The site on this nucleotidyltransferase family protein posed a mixed chemical problem. An exposed phenylalanine and its nonpolar neighbors lay among acidic side chains, next to the edge of a β-strand, so a binder had to cover a greasy patch while accommodating the polar groups around it.

Target sequence: MRPHELFPIIERLEKCNITYSLGGSAVLYDLKLVDAVNDWDITVDCAKETLIEAIQDYDWAEQKSGDHPFASQYRIKIDSLNIEFIGYFALHTDHGVLRLPVSHVGTWDGIPVSSPEIWYVAYYLMNRKTKANLLLNYLKENRSTVNAALIRQLINTKMLNDELEQELGSLCN

Starting minibinder, 70 residues: QRRSRVSSPDLEGWSDEELARFLDYLQRMLAGGSSSAARRAVYRFFEREVAREQRRRRRSSSGSFSEDDQ

Here is the predicted structure of the unmutated complex.
């Protein structure tokens, strides 16, 4: 998939002043941890109606709530573009609901890309072990790039289990 | 902390047709004037990168035939 396929959507999101970033496989691809991106995950921090207004001319469809541990407020797809929007991204944990606000630390071909810390936690909680380990290993090998403030914010939510807290904490040593 | 950074795209894997379509899109968006200043800066960056890759390809392809002396 090519970045220019997203530019018309990005124009609409920005015109509507929507806070967004690329997540999912785009984070892995941006860090050169995978060779391809087959679909786009875009996290947005806006009301569903605001997003719908921005994309109303597209073949959008609201999806059912996701399987556990999905706790986000809504999901909307544009199938023709292989785009899924995740509204107010959040996941269930054993301790409650972890909110994962839009965060970006770089760009992929001019589009904001989310942080590896956020998506490590997300993939861990979704039991996506291969992708979680790719991001964890990246962070261990690139400790100078680690966002310690973001990690402390995640730990301070009290929503993480002991294993995840210990692993994240060790990145900040 | 906010980061605003445009990374260099990997255009070597693109077909000549894909590059041409992308350049056409970028030029139309820049001519239209409706994009934000920040977004226009991204489009100008990619316009330069596509042009650089197209020049590189012309140089690579021009060596396949013997030319008469200049």
């Amino acid at each position: 998939m090519r970045p220019h396929e997203l530019f018309p959507i990005i124009e609409r999101l920005e015109k509507c002043n929507i806070t967004y970033s690329l997540g999912g496989s785009a984070v892995l691809y941006d860090l050169k941890l995978v060779d391809a991106v087959n679909d786009w995950d875009i996290t947005v921090d806006c009301a569903k109606e605001t997003l719908i207004e921005a994309i109303q001319d597209y073949d959008w469809a609201e999806q059912k709530s996701g399987d556990h541990p999905f706790a986000s407020q809504y999901r909307i797809k544009i199938d023709s573009l292989n785009i899924e929007f995740i509204g107010y991204f959040a996941l269930h944990t054993d301790h409650g609901v972890l909110r994962l606000p839009v965060s970006h630390v770089g760009t992929w071909d001019g589009i904001p890309v989310s942080s590896p810390e956020i998506w490590y936690v997300a993939y861990y909680l979704m039991n996506r072990k291969t992708k979680a380990n790719l991001l964890l290993n990246y962070l261990k090998e690139n400790r100078s790039t680690v966002n310690a403030a973001l990690i402390r914010q995640l730990i301070n939510t009290k929503m993480l289990n002991d294993e995840l807290e210990q692993e994240l904490g060790s990145l900040c040593n | 902390q906010r980061r605003s950074r445009v990374s260099s795209p990997d255009l070597e894997g693109w077909s000549d047709e894909e590059l041409a379509r992308f350049l056409d899109y970028l030029q139309r968006m820049l001519a239209g004037g409706s994009s934000s200043a920040a977004r226009r800066a991204v489009y100008r960056f990619f316009e330069r990168e596509v042009a650089r890759e197209q020049r590189r390809r012309r140089r690579s392809s021009s060596g396949s035939f013997s030319e008469d002396d200049q």

All structures and binding outcomes described here were computed, not measured.

At the start, binder Phe22 and Tyr25 in helix 1, with Tyr43 and Phe46 in helix 2, surrounded target Phe7. Binder Arg39 paired with target Glu14, and a short binder strand ran alongside target Thr107. Each trial began from the best design so far, and its mutations were kept only if they improved on it.

## Trial 1: F22K and R39A

With F22K and R39A, the binder was expected to bind less avidly than the starting design. No reliable pose emerged. Binder Phe22 had rested on target His4 and Phe7, while binder Arg39 had bridged to target Glu14 and hydrogen-bonded to the Gly110 backbone. Either a charge on the aromatic patch or the loss of those polar links could have been responsible.

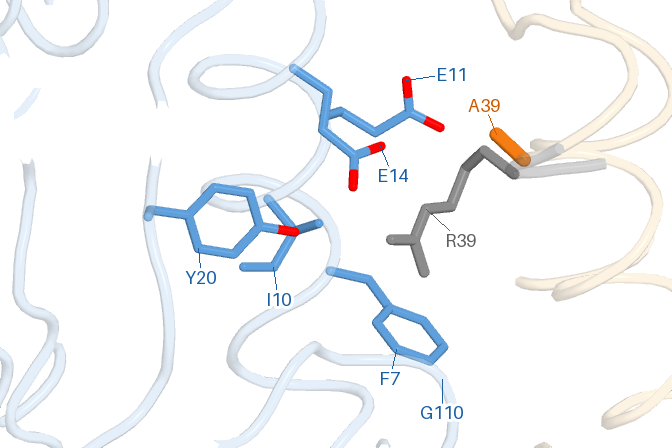
R39A laid onto the earlier pose, with the old side chain gray, the new one orange, and target residues including Glu14 and Gly110 blue. Each close-up shows one of several predicted models, with close polar atoms joined by dashes; the text counts only contacts that most of the models share.

## Trial 2: Y25W and R39L

Tighter binding was computed for Y25W with R39L, and both were carried forward. Binder Trp25 covered target Phe7 and Pro8 as the tyrosine had, while Leu39 traded the arginine's polar links for packing against target Gly110. The pose shifted: binder Ser4 gained a hydrogen bond to target Thr107, and binder Arg5 a salt bridge to target Asp30. The broader ring, the leucine and the reseated strand may each have contributed.

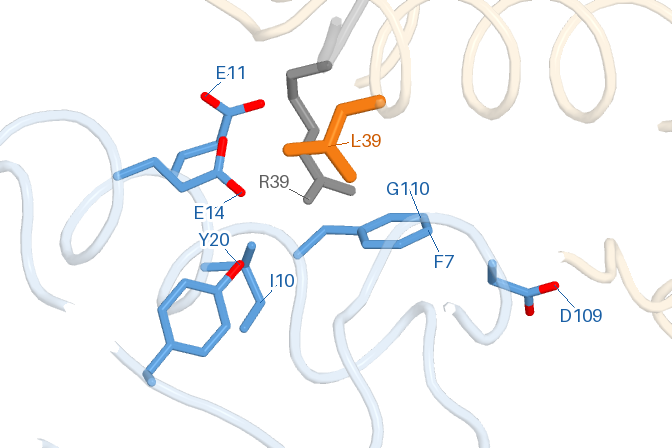
R39L beside target Ile10, Glu14 and Gly110.

## Trial 3: R2L and L39Y

Predicted binding dropped sharply with R2L and L39Y, and the binder could not be placed with confidence. Its Arg2, just ahead of the strand, had held target Val105 through packing and a backbone hydrogen bond. Leucine could in principle keep both, so tyrosine may have been too bulky where Leu39 had met target Gly110, though the effects were not separated.

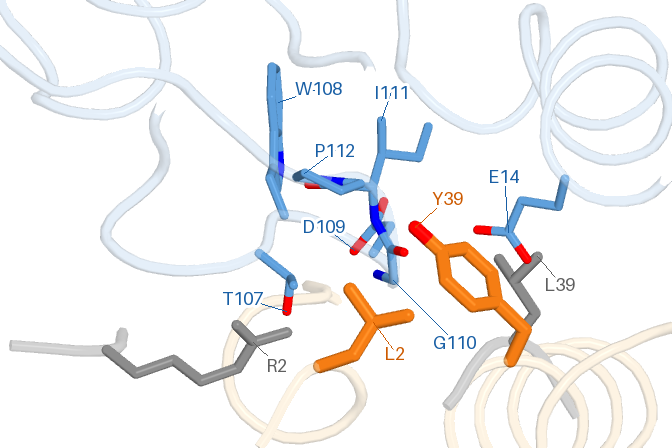
L39Y and R2L laid onto the earlier pose, with target Glu14, Thr107 and Gly110.

## Trial 4: L39K and Y43W

With L39K and Y43W, the modelled complex formed about as readily as that of the best design so far, and neither was kept. In a different pose, binder Lys39 left target Gly110 for a salt bridge with Glu14. Binder Tyr43 had packed against target Phe7 and Glu11 and hydrogen-bonded to the latter; the tryptophan instead lay on Glu14 and Gly110, bonding to the glycine backbone. Gains and losses apparently balanced.

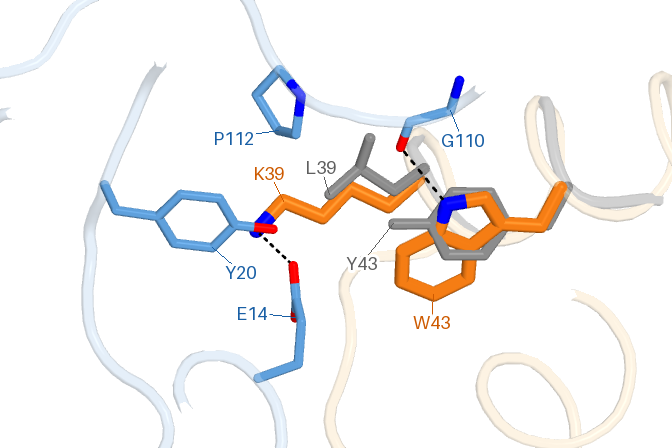
L39K and Y43W near target Glu14, Tyr20 and Gly110, with the old binder laid onto the new pose.

## Trial 5: S4N and L39F

The binder with S4N and L39F was expected to bind far less avidly than the best design so far. Its pose was uncertain. Asparagine may have spoiled the hydrogen bond from binder Ser4 to target Thr107, and a rigid ring at binder position 39 may again have fitted poorly against target Gly110.

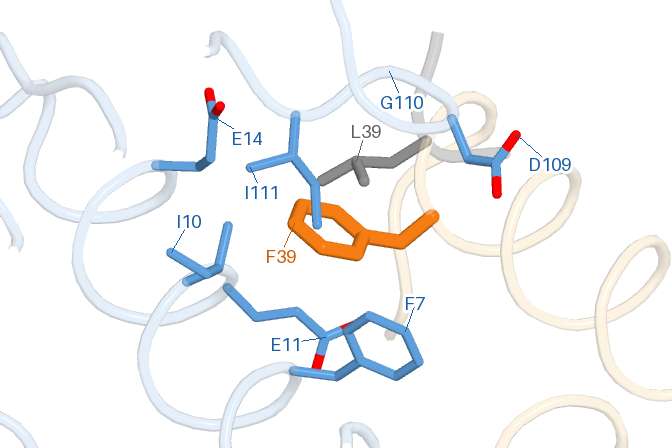
L39F among target Phe7, Ile10, Glu14 and Gly110.

## Trial 6: R5Q, Y43L and F46W

Much weaker binding was computed for R5Q, Y43L and F46W, with no dependable pose. Glutamine removed the charge that had paired binder Arg5 with target Asp30. Leucine removed the ring and hydroxyl that binder Tyr43 had offered target Phe7 and Glu11, and tryptophan enlarged a side chain already against target His4 and Phe7. Any of these could have mattered.

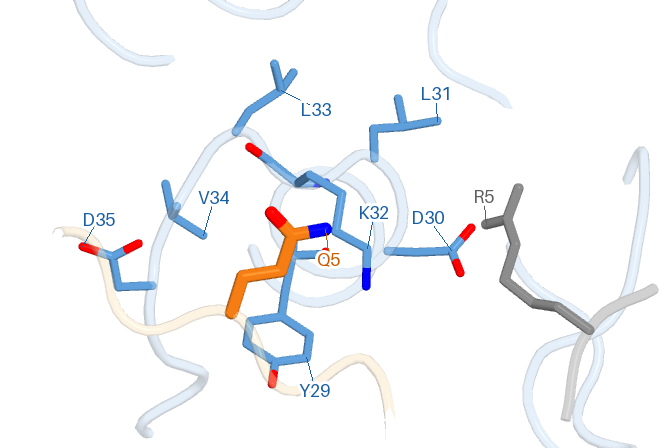
R5Q laid onto the earlier pose, near target Asp30, Leu31 and Lys32.

## Trial 7: P9Q and S35R

Given the loop mutations P9Q and S35R, predicted binding fell steeply. Binder Pro9 had only grazed target Arg2, and binder Ser35 had hydrogen-bonded to target Glu11. Arginine might seem a natural partner for glutamate, but it may have been too long for a place that suited serine. Without a trustworthy pose, the cause stayed open.

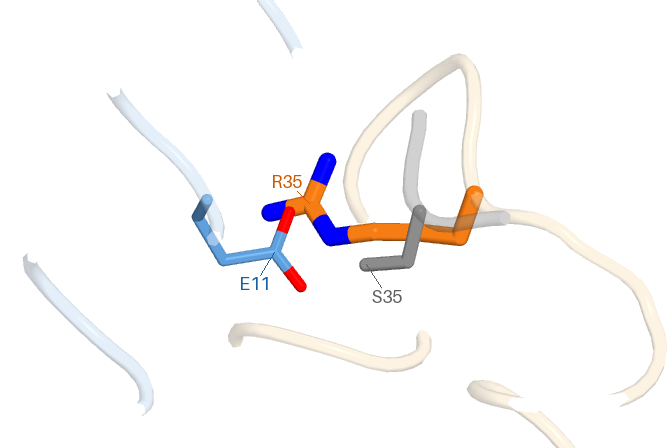
S35R laid onto the earlier pose beside target Glu11.

## Trial 8: F22E, L39Q and Y43F

Upon F22E, L39Q and Y43F, the complex was predicted to form far less readily, and no clear pose was found. Glutamate put a charge where binder Phe22 had covered target His4 and Phe7, probably a costly exchange on an acidic surface. In addition, glutamine made the side chain facing target Gly110 polar, and binder Phe43 lacked the hydroxyl needed to bond to target Glu11.

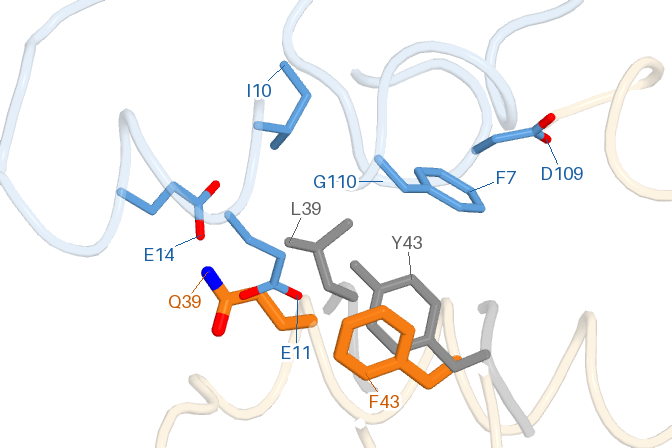
L39Q and Y43F laid onto the earlier pose, near target Phe7, Glu11 and Gly110.

## Trial 9: S4Q, V6R and V42I

With S4Q, V6R and V42I, the binder was expected to hold the target much less avidly. Binder Ser4 had bonded to target Thr107, while binder Val6 had brushed target Asp109 and Val42 had packed against it. Every replacement was larger, which suggested crowding, but the model gave no firm pose to confirm it.

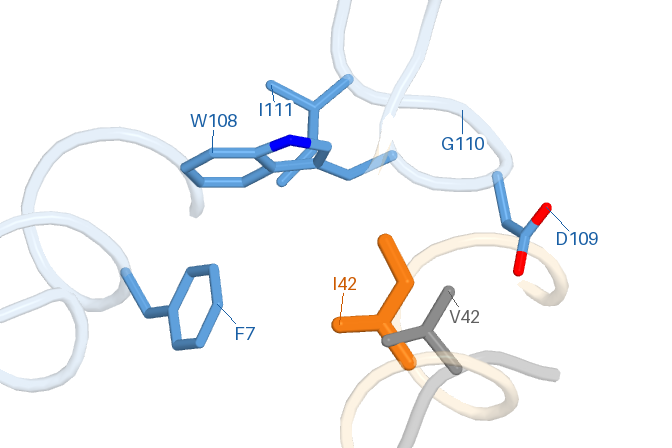
V42I near target Phe7, Asp109 and Gly110.

## Trial 10: M29R and L39E

Far weaker binding was computed for M29R with L39E, and the pose was unresolved. Binder Met29 had lain against target Glu11, and binder Leu39 against target Gly110. The new glutamate may have been repelled by nearby target Glu14, and arginine may have been a poor substitute for methionine's uncharged packing.

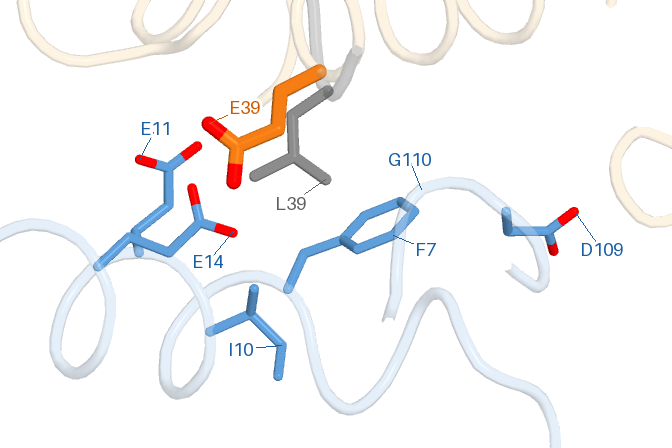
L39E laid onto the earlier pose, among target Glu11, Glu14 and Asp109.

## Trial 11: V42F and Y43K

Predicted binding dropped with V42F and Y43K. The binder took a different pose, in which its residue 42 left target Asp109 for a nonpolar cluster of Leu6, Phe7, Ile10, Leu22, Ile111 and Pro112. Binder Lys43 scarcely reached target Phe7 and lacked the tyrosine's contacts with Glu11. The extensive new packing apparently did not repay that loss and the rearrangement.

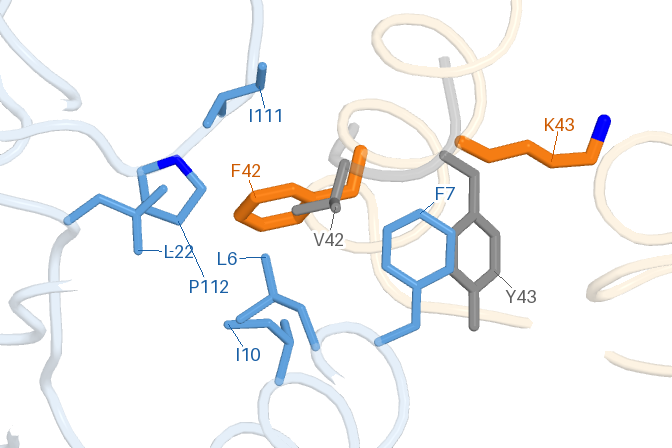
V42F and Y43K near target Leu6, Phe7, Ile10 and Ile111, with the old binder laid onto the new pose.

## Trial 12: S4D, P9L and D24A

Upon S4D, P9L and D24A, the modelled complex formed more readily, and all three were carried forward. Binder Asp4 kept the serine's hydrogen bond to target Thr107 and also engaged that residue's backbone. Binder Leu9 grazed target His4 rather than Arg2, and binder position 24 made no lasting contact before or after. Meanwhile, binder Leu39 gained packing on target Phe7, Ile10 and Glu14. A better anchored strand was a plausible cause, but no mutation was tested alone.

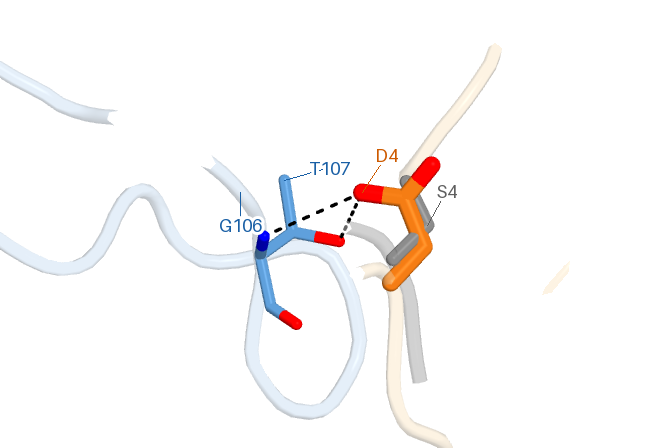
S4D beside target Gly106 and Thr107.

## Trial 13: S8D and A38R

The binder with S8D and A38R was expected to bind more avidly than the best design so far, and it took that design's place. Binder Ala38 had hardly reached target Gly110; the arginine packed against it, bonded to its backbone and formed a salt bridge with target Glu14. This restored the polar links once made by binder Arg39 while leaving leucine in that position, which probably helped. Binder Asp8 also came into light contact with target Arg2, and binder Arg3 paired with target Asp30.

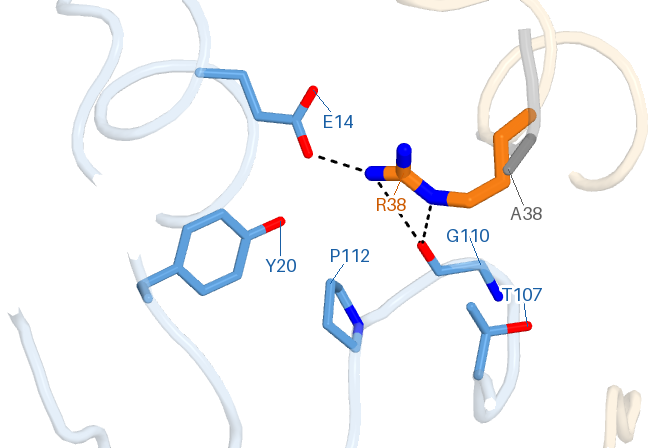
A38R with target Glu14, Tyr20 and Gly110.

## Trial 14: E12D, M29K and F46H

Much weaker binding was computed for E12D, M29K and F46H. Binder position 12 stayed off the interface, and Lys29 lay on target Glu11 as methionine had. Binder His46 kept the contact with target Phe7 but lost Asp109, and binder Arg3 lost its links to target Asp30 and Thr107. More polar side chains may have packed less favorably, though these modest changes did not fully explain so large a drop.

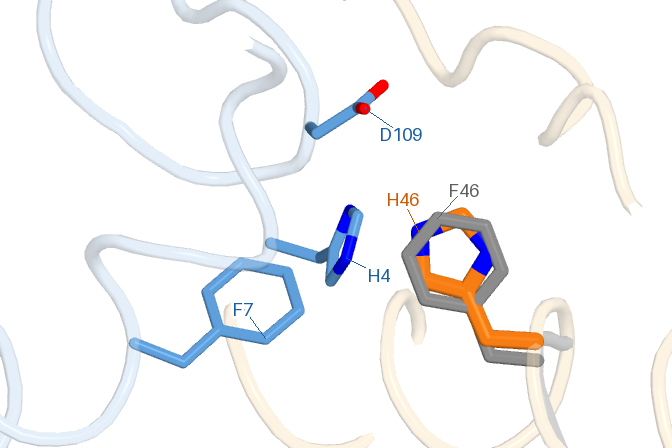
F46H near target His4, Phe7 and Asp109.

## Trial 15: D10P, M29K and E49A

With D10P, M29K and E49A, predicted binding fell far below that of the best design so far. Binder Pro10 made a new contact with target Tyr29, binder Lys29 replaced packing on target Glu11 with a salt bridge, and binder position 49 remained unengaged. However, the pose shifted, and binder Arg3 and Asp4 lost their hydrogen bonds to the backbone of target Thr107. Proline may have constrained the loop and displaced the strand, although the lysine could also have been at fault.

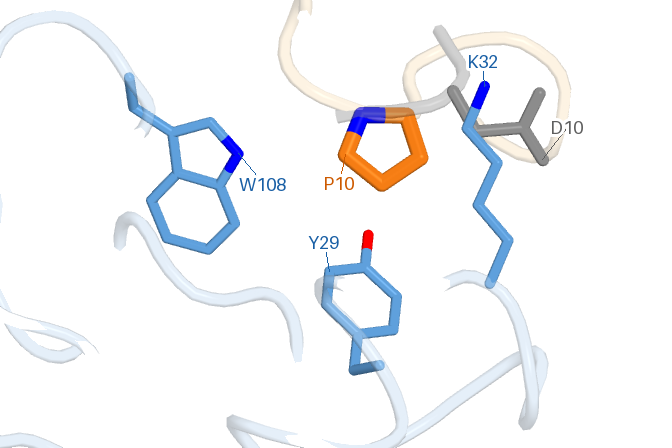
D10P near target Tyr29, Lys32 and Trp108, with the old binder laid onto the new pose.

## Trial 16: R2D, R5T and V6T

Upon R2D, R5T and V6T, the complex was predicted to form much less readily. Binder Asp2 lost the packing on target Val105, and binder Thr5 lost both the salt bridge to target Asp30 and the backbone pairing with Thr107 and Asp109. Binder Thr6 still just brushed Asp109, while Arg3 and Asp4 lost their bonds to the target backbone. Removing positive charge beside an acidic surface probably helped peel the strand away.

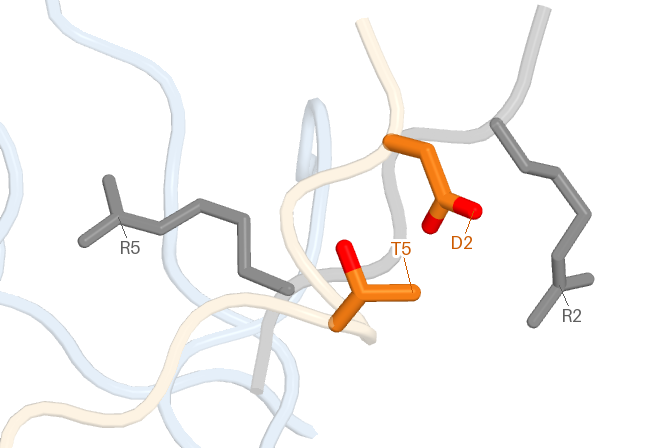
R5T and R2D, with the old binder laid onto the new pose and no target residue close enough to be drawn.

## The final design and what the predictions favored

The best design overall came from trial 13 and carried S4D, S8D, P9L, D24A, Y25W, A38R and R39L. It was predicted to bind far better than the start, with a confidently modelled interface.

Final sequence: QRRDRVSDLDLEGWSDEELARFLAWLQRMLAGGSSSARLRAVYRFFEREVAREQRRRRRSSSGSFSEDDQ

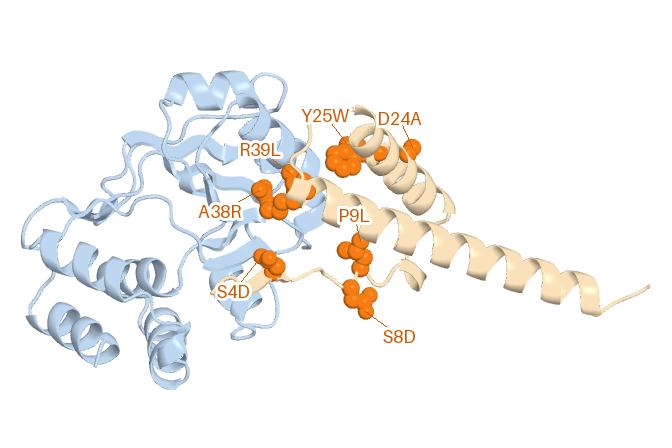
The final complex, with the target pale blue, the binder pale orange and the side chains that differ from the start as orange spheres.

The predictions favored aromatic cover for target Phe7 from binder Phe22, Trp25, Tyr43 and Phe46, with uncharged Met29, Ser35 and Tyr43 meeting target Glu11. On helix 2, they favored an aliphatic Leu39 against target Ile10 and Gly110, beside a long, positive Arg38 reaching target Glu14. They also favored a binder strand paired with target Thr107 and Asp109, in which Asp4 supplied hydrogen bonds and Arg3 and Arg5 bridged to target Asp30.

Designs fared worse when they included a charge at binder position 22 or 29, an aromatic ring or glutamate at 39, a nonaromatic residue at 43, or a replacement for Arg2, Arg5 or Phe46. Since every trial combined mutations, these preferences remained inferences, and a new salt bridge or extra packing did not by itself ensure better predicted binding.